The target is the plasmid stabilization system protein from Alphaproteobacteria.

Target sequence: MNVNFTPQAIADLGEIHIRISQFDRNAADRVLSRIRQVIEIFESFPLLGREGGVEDTREFAISGLPYTIVYRILSPSDLDILTIVHQRKLYPPQED

Starting nanobody, numbered sequentially along the chain: QVQLVESGGGSVQPGESLRLSCQASGRVYFIPAMAWYRQAPGKQRELVARISFGGSAEYGDSAWGRFTISRDNTRNTVYLQMTSLNVEDTAVYYCNGDLRGAGSPGDGGNYWGRGTQVTVSS

Predicted complex (target, then binder):
């Protein structure tokens, strides 16, 4: 399984690092390394995340972190990491 | 497997500038921290600069004020802009990628390039 990152996912990772680094740079590095390790699992187990709210997406909440990986399986061989979101942003207040 | 390939080295005169590049390839995904190290003849390898995924940079004593590290996260590439070079900057410059974010080159998940030679002579 080839795992690709969208520009949005790369930007999200940068934002996560910046936000945590304000308090602890070493913790920020470790969080990114943990996210990377989880994404490596999708290479062998692409169905590990649950089906998302948008058709053709899957979501994996990272145990012990307030982040969810949103990804899409494009084909038997290709997977896109679409975004990595903080749980608060995943459930924003309703606006009608 | 991650491969790191440095480029941009060469011979220059004192006071001149060089820009080094290092491209990561293979099963990269993304690299939490990237760095440049250097080793001059008869000296131990020393940190030149380190940059986190978020863009925070750290500089070794000899690089402060003269060198700038930067990275392009979408291309998994790190750069070292070197200015005001002097003969003491002559060394092999090595790219480092730290996949575990430990900050130590001795742990598993650290990858090294083959190095690129920088020579400063008049």
């Amino acid at each position: 399984m080839n795992v690709n990152f969208t520009p949005q996912a790369i930007a999200d990772l940068g934002e996560i690092h910046i936000r945590i680094s304000q308090f602890d740079r070493n913790a920020a590095d470790r969080v990114l390394s943990r996210i990377r390790q989880v994404i490596e699992i999708f290479e062998s187990f692409p169905l590990l995340g649950r089906e998302g709210g948008v058709e053709d997406t899957r979501e994996f909440a990272i145990s012990g972190l307030p982040y969810t990986i949103v990804y899409r399986i494009l084909s038997p061989s290709d997977l896109d990491i679409l975004t990595i979101v903080h749980q608060r942003k995943l459930y924003p207040p309703q606006e009608d | 497997q991650v491969q790191l390939v440095e480029s941009g080295g060469g011979s220059v005169q004192p006071g001149e500038s060089l820009r080094l590049s290092c491209q990561a390839s293979g099963r990269v995904y993304f690299i939490p921290a990237m760095a440049w190290y250097r080793q001059a003849p008869g000296k131990q390898r020393e940190l030149v600069a380190r940059i986190s995924f978020g863009g925070s940079a750290e500089y070794g004593d000899s690089a402060w004020g003269r060198f700038t590290i930067s990275r392009d996260n979408t291309r998994n590439t790190v750069y070292l802009q070197m200015t005001s070079l002097n003969v003491e900057d002559t060394a092999v410059y090595y790219c480092n990628g730290d996949l575990r974010g430990a900050g130590s080159p001795g742990d598993g998940g650290n990858y090294w390039g083959r190095g690129t030679q920088v020579t400063v002579s008049s």

All structures and binding outcomes described here were computed predictions, not measurements.

## Step 1: Ser52→Thr and Arg100→Tyr

In the starting binder, the first baseline, Ser52 in CDR2 grazed target His17 and Asp29, and Arg100 in CDR3 grazed target Ser33. With both mutations, predicted binding was reduced.

Thr52 rested against target His17 and Arg25, while Tyr100 reached Arg36 and Gln37 and hydrogen-bonded to Ser33 and Glu40. Binder Leu99 lost its backbone hydrogen bond to Ser33, so the new contacts may have come at the expense of existing ones. Neither mutation was kept.

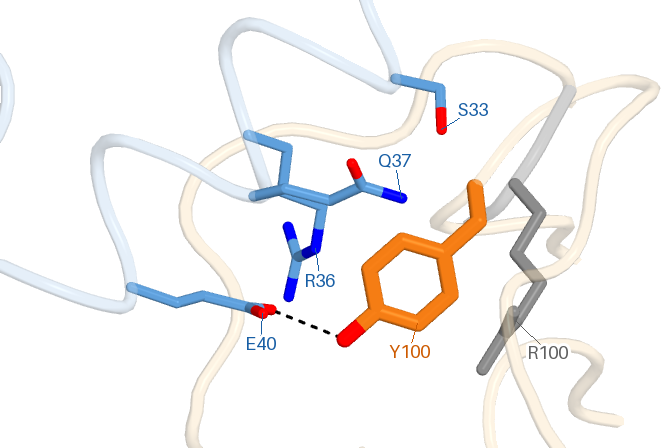
Arg100→Tyr, with the old side chain gray, the new one orange, and target Ser33, Arg36, Gln37 and Glu40 blue. Here and below, any dashes link polar atoms that lie close in one sampled model; only those that persist from model to model count as bonds in the text.

## Step 2: Tyr29→Leu and Ala57→Thr

Tyr29 in CDR1 lay against target Val3, Phe5, Arg36 and Glu40 and hydrogen-bonded to Glu43; Ala57 in CDR2 had no lasting contact. The pair was predicted to strengthen binding and entered the baseline.

Leu29 gave up the hydrogen bond but kept the packing and added target Ile39. The Thr57 backbone hydrogen-bonded to target Arg25, and binder Ser52 to target Asp29. Either better nonpolar packing or firmer CDR2 anchoring could explain the gain.

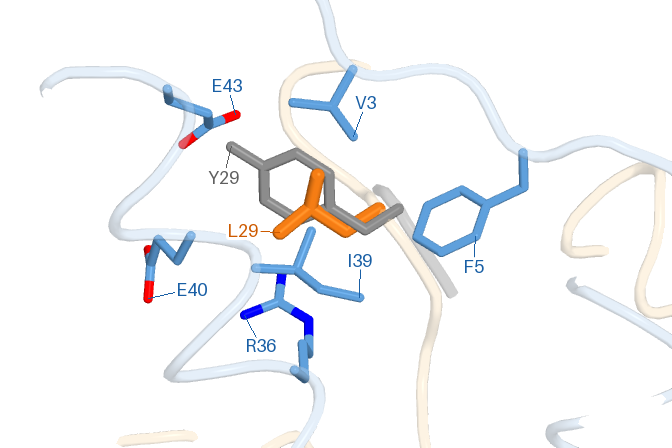
Tyr29→Leu beside target Val3, Phe5, Arg36, Ile39, Glu40 and Glu43.

## Step 3: Gly54→His

Gly54 in CDR2 lightly brushed target Gly14, His17 and Ile18. With histidine there, computed binding went down sharply.

His54 contacted all three and hydrogen-bonded to His17, but CDR1 rearranged, and binder Val28 lost its backbone bond to target Arg36. Fitting a side chain so close to the helix may have strained the rest of the interface. Glycine stayed.

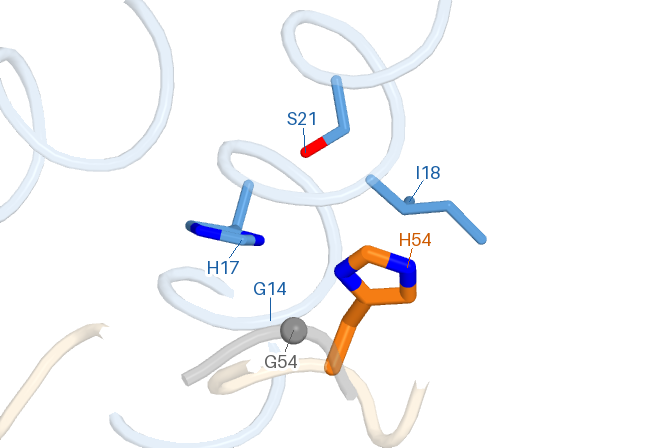
Gly54→His beside target Gly14, His17 and Ile18.

## Step 4: Ser52→His

Ser52 now touched target His17 and hydrogen-bonded to Asp29. The histidine variant was expected to be a stronger binder and became the baseline.

His52 preserved both interactions and reached target Arg25, against which binder Glu58 also settled. The imidazole ring probably added contact surface while still supplying a hydrogen bond, outweighing a lost salt bridge between binder Arg50 and target Asp29.

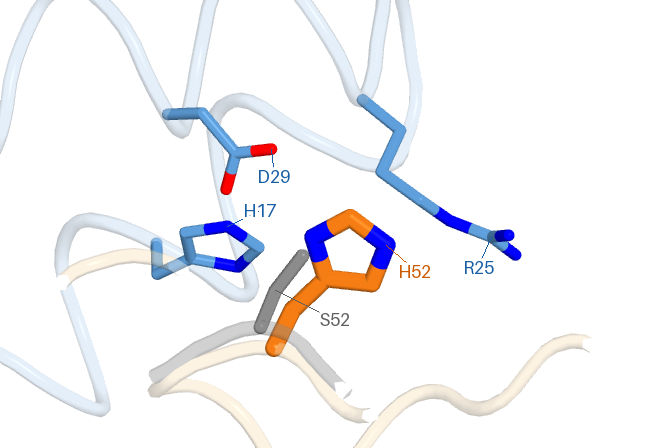
Ser52→His among target His17, Arg25 and Asp29.

## Step 5: Phe30→Leu and His52→Tyr

Phe30 in CDR1 sat against target Phe5, Leu13, Leu32 and Arg36, while His52 spanned target His17, Arg25 and Asp29. The mutations were predicted to impair binding greatly and were dropped.

Both new residues kept those neighbors, but Tyr52 hydrogen-bonded to Arg25 instead of Asp29, and binder Leu29 lost packing. The switched bond may have mattered, though neither mutation was tested alone.

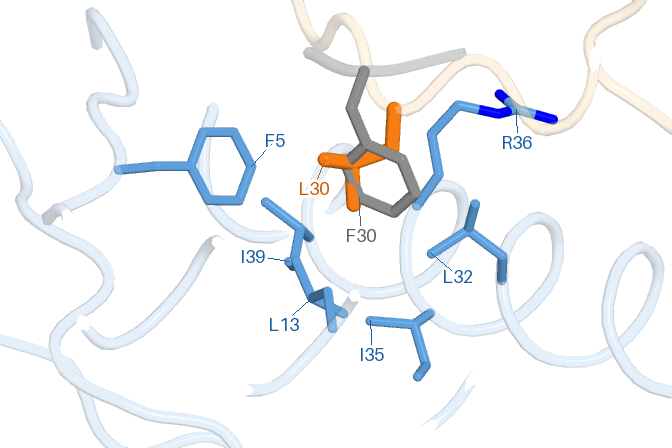
Phe30→Leu near target Phe5, Leu13, Leu32 and Arg36.

## Step 6: Phe30→Val and Ser56→Asp

Phe30 occupied the same largely nonpolar patch, and Ser56 in CDR2 hydrogen-bonded to target Arg25. Predicted binding was improved, and both mutations joined the baseline.

Asp56 formed a salt bridge with Arg25, a plausible benefit of pairing opposite charges. Val30 retained the partners of the larger ring, and binder Val28 moved onto target Phe5 and Ile39 as Leu29 withdrew. This repacking may also have contributed.

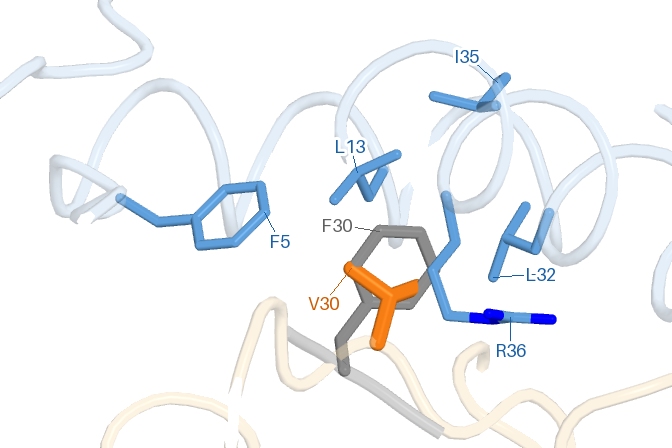
Phe30→Val near target Phe5, Leu13, Leu32 and Arg36.

## Step 7: Pro32→Arg and Arg100→Glu

Pro32 in CDR1 rested on target Asp29, Leu32 and Ser33; Arg100 skimmed target Arg30 and Ser33. Computed binding fell steeply, and the baseline stood.

No reliable complex was obtained, so there were no new contacts to interpret. A long, charged arginine might fit poorly where compact proline met the helix.

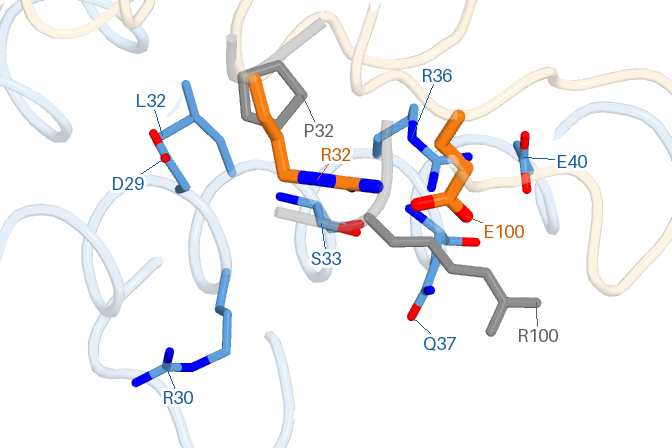
Pro32→Arg and Arg100→Glu overlaid on the baseline pose, near target Asp29, Arg30, Leu32 and Ser33.

## Step 8: Val30→Phe and Asp56→Arg

Val30 contacted target Phe5, Leu13, Leu32 and Arg36, and Asp56 paired with target Arg25. This variant was expected to be a much weaker binder and was set aside.

Phe30 only grazed Phe5, Arg56 found no stable partner, and binder His52 and Glu58 lost their packing against Arg25. Because earlier baselines had accommodated Phe30, repulsion between the arginines was the likelier cause.

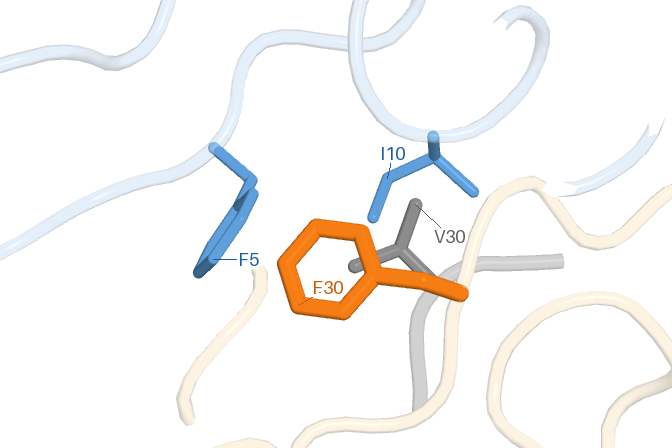
Val30→Phe near target Phe5 and Ile10, with the old binder overlaid on the new pose.

## Step 9: His52→Ser and Asp56→Ser

Both residues engaged target Arg25, and His52 also met target His17 and Asp29. Restoring the original serines was predicted to weaken binding greatly.

Ser52 scarcely reached His17, Ser56 made no lasting contact, and binder Val30 and Pro32 lost packing. The polar CDR2 contacts thus appeared to help seat CDR1 as well. His52 and Asp56 were retained.

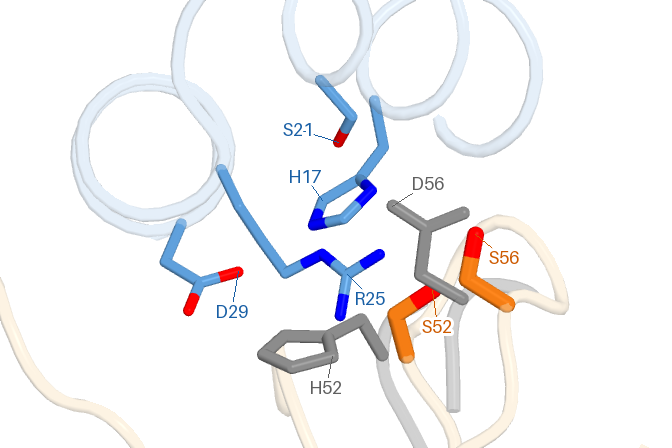
His52→Ser and Asp56→Ser near target His17, Arg25 and Asp29.

## Step 10: Val28→Ile and Leu29→Arg

In CDR1, Val28 nestled against target Phe5, Ile39, Glu40 and Glu43, whereas Leu29 now only brushed Phe5. Computed binding went down, and the pair was discarded.

Arg29 lay against Phe5, but Ile28 had no steady partner, and binder Arg27 lost its packing against Glu43. The new contact apparently could not replace those of valine.

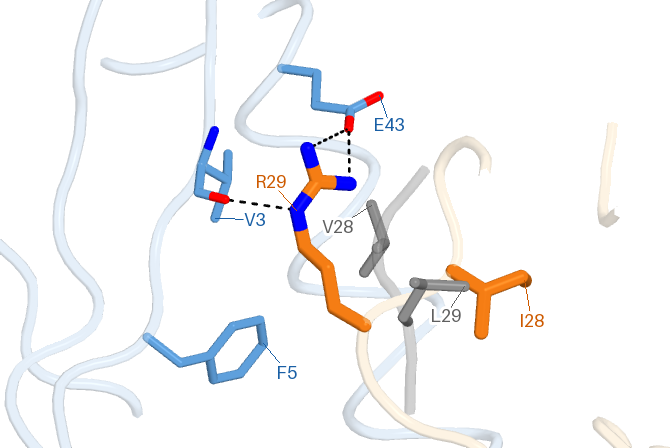
Val28→Ile and Leu29→Arg near target Val3, Phe5 and Glu43, with the old binder overlaid on the new pose.

## Step 11: Val28→Gln and Leu99→Trp

Val28 occupied the site by target Phe5 and Ile39. Leu99 in CDR3 leaned on target Arg36 and made backbone hydrogen bonds to it and Ser33. Predicted binding was reduced, leaving the baseline unchanged.

Gln28 touched only target Glu40, and Trp99 stayed against Arg36 without either hydrogen bond. Lost nonpolar packing, lost backbone bonds or both could have been responsible.

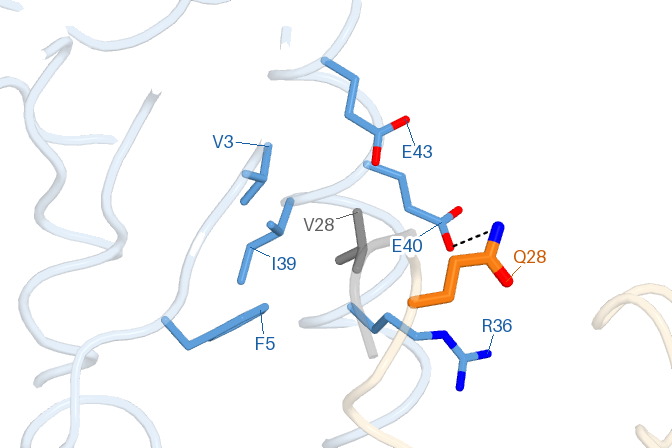
Val28→Gln near target Phe5, Ile39, Glu40 and Glu43.

## Step 12: Val28→Tyr and Gly54→Tyr

Val28 bridged the target's Phe5 strand and Ile39 helix, and the Gly54 backbone hydrogen-bonded to target His17. The tyrosines were predicted to impair binding severely and were not kept.

The binder could not be placed with confidence. Crowding at position 54 would agree with step 3, although Tyr28 may also have been too bulky.

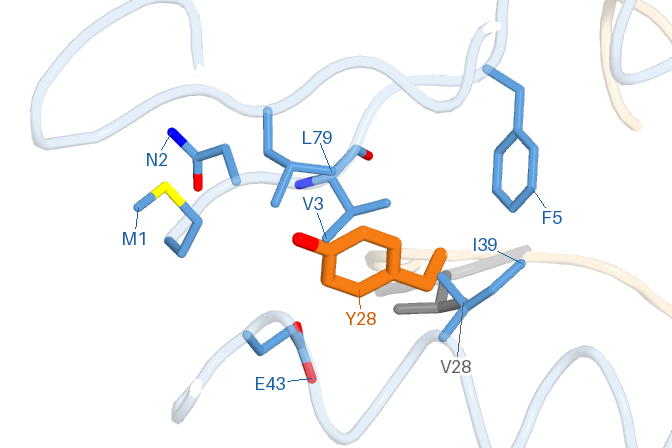
Val28→Tyr overlaid on the baseline pose, near target Val3, Phe5, Ile39 and Glu43.

## Step 13: Pro32→Ile and Glu58→Ser

Pro32 met target Asp29, Leu32 and Ser33, while Glu58 in CDR2 formed a salt bridge with target Arg25. Computed binding dropped far below the baseline, which was retained.

The binder shifted, bringing Ile32 against target Val85 and Leu90 and Ser58 just within reach of Gln94. Binder Asp56 also lost its bridge to Arg25. One or both original residues probably helped fix the binder's orientation.

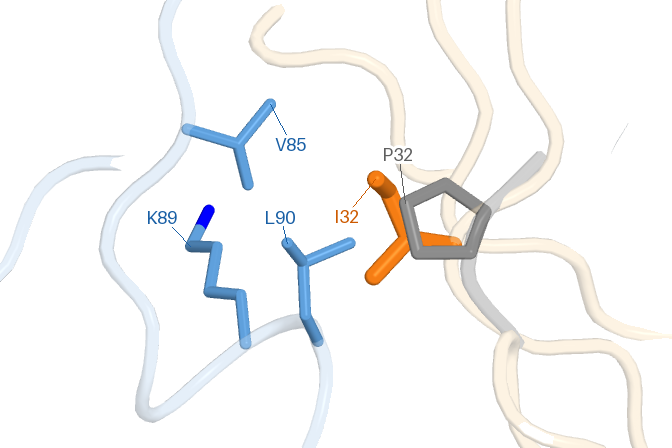
Pro32→Ile near target Val85, Lys89 and Leu90, with the old binder overlaid on the new pose.

## Step 14: Leu29→Asn and Phe53→Tyr

Leu29 made glancing contact with target Phe5, while Phe53 in CDR2 covered target Leu13, Gly14, His17 and Leu32. Predicted binding was greatly reduced, and neither mutation was adopted.

No dependable pose emerged. Burying a hydroxyl in a largely nonpolar site could be costly, but an effect of Asn29 could not be excluded.

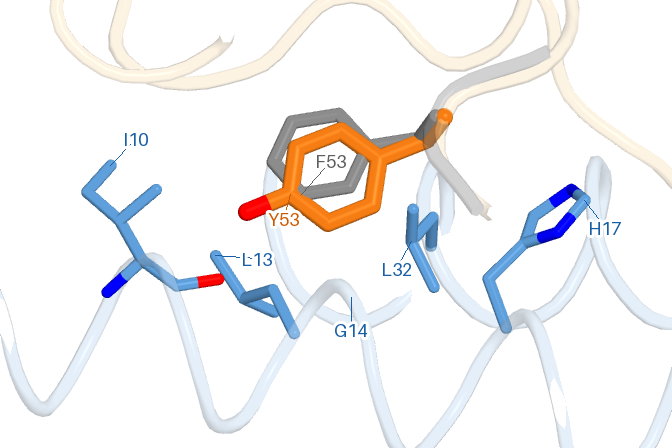
Phe53→Tyr overlaid on the baseline pose, near target Leu13, Gly14, His17 and Leu32.

## Step 15: Phe53→Leu

Phe53, spanning target Leu13, Gly14, His17 and Leu32, was next mutated alone. The variant was expected to be a weaker binder.

Leu53 held the two leucines but no longer reached Gly14 or His17, suggesting that the ring's breadth mattered as well as its hydrophobicity. Phenylalanine stayed.

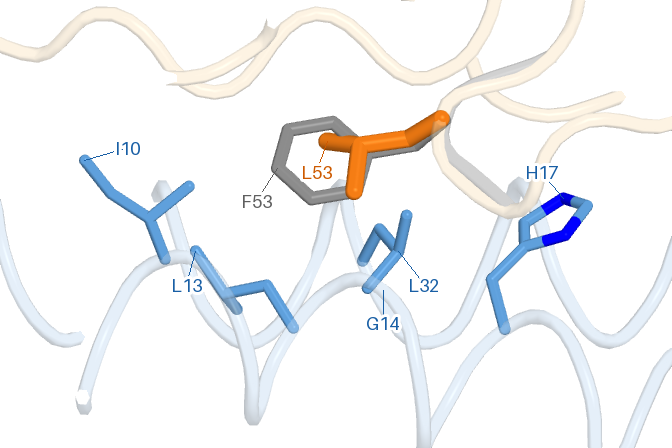
Phe53→Leu beside target Leu13, Gly14, His17 and Leu32.

## Step 16: Gly54→Leu

Gly54 engaged target His17 through its backbone. Leucine was predicted to weaken binding sharply and was rejected.

There was no trustworthy pose to inspect. Since both polar histidine and nonpolar leucine fared badly, the position probably required glycine's small size or backbone freedom.

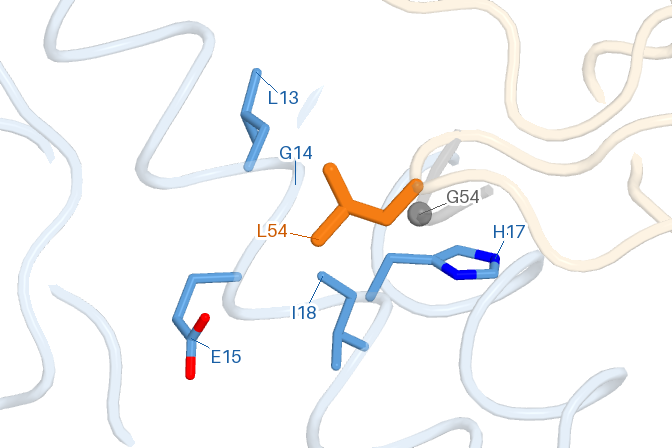
Gly54→Leu overlaid on the baseline pose, near target Gly14, His17 and Ile18.

## Step 17: Pro32→Leu

Binder Pro32, seated against target Asp29, Leu32 and Ser33, was replaced on its own. Computed binding went down, so proline was kept.

The new leucine missed Ser33, binder Val30 lost target Leu13, and binder His52 lost target His17 and its bond to Asp29. Proline's rigid ring may have held the loop in a shape that let these residues engage together.

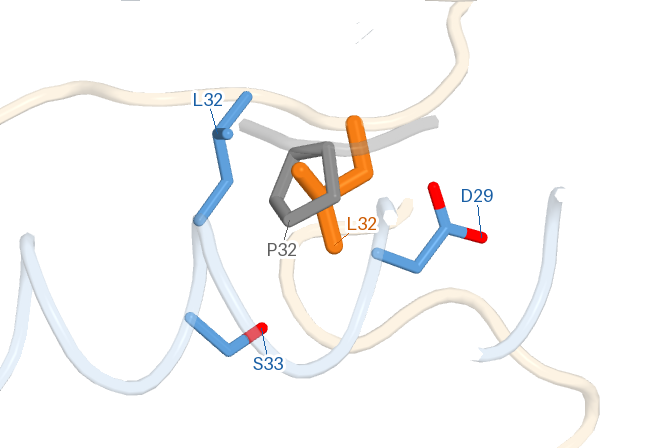
Pro32→Leu against target Asp29, Leu32 and Ser33.

## The resulting design

The best design was the baseline from step 6, carrying Tyr29→Leu, Phe30→Val, Ser52→His, Ser56→Asp and Ala57→Thr. Its interface was modelled with confidence, and it was expected to be a much stronger binder than the starting nanobody.

Final sequence: QVQLVESGGGSVQPGESLRLSCQASGRVLVIPAMAWYRQAPGKQRELVARIHFGGDTEYGDSAWGRFTISRDNTRNTVYLQMTSLNVEDTAVYYCNGDLRGAGSPGDGGNYWGRGTQVTVSS

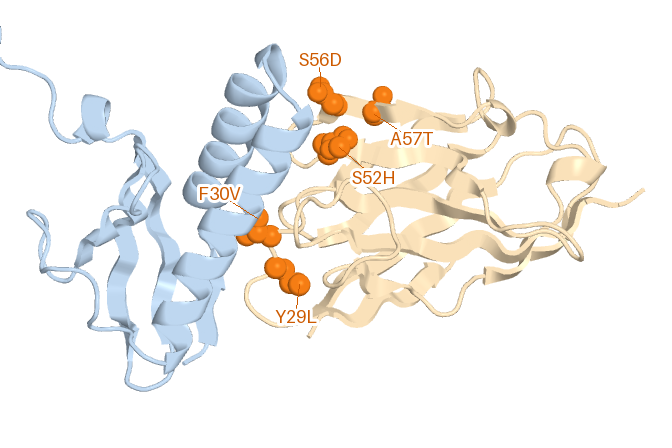
The final complex, with the target pale blue, the binder pale orange and the mutated side chains as orange spheres.

The predictions favored compact nonpolar residues in CDR1: Val28 against target Phe5 and Ile39, Val30 against Phe5, Leu13 and Leu32, and Pro32 on the helix around target Ser33. In CDR2 they favored aromatic Phe53, glycine at 54, a histidine at 52 hydrogen-bonded to target Asp29, and acids at 56 and 58 paired with target Arg25. Binder Arg27 added a salt bridge to target Glu43, and the Leu99 backbone bonded to target Ser33 and Arg36.

Single mutations argued against bulky side chains at binder position 54 and leucine at 32 or 53. Paired mutations suggested, less certainly, avoiding larger residues at 28, removal of the CDR2 acids, and positive charge facing target Arg25. Extra local contacts did not ensure better predicted binding when established ones were lost elsewhere.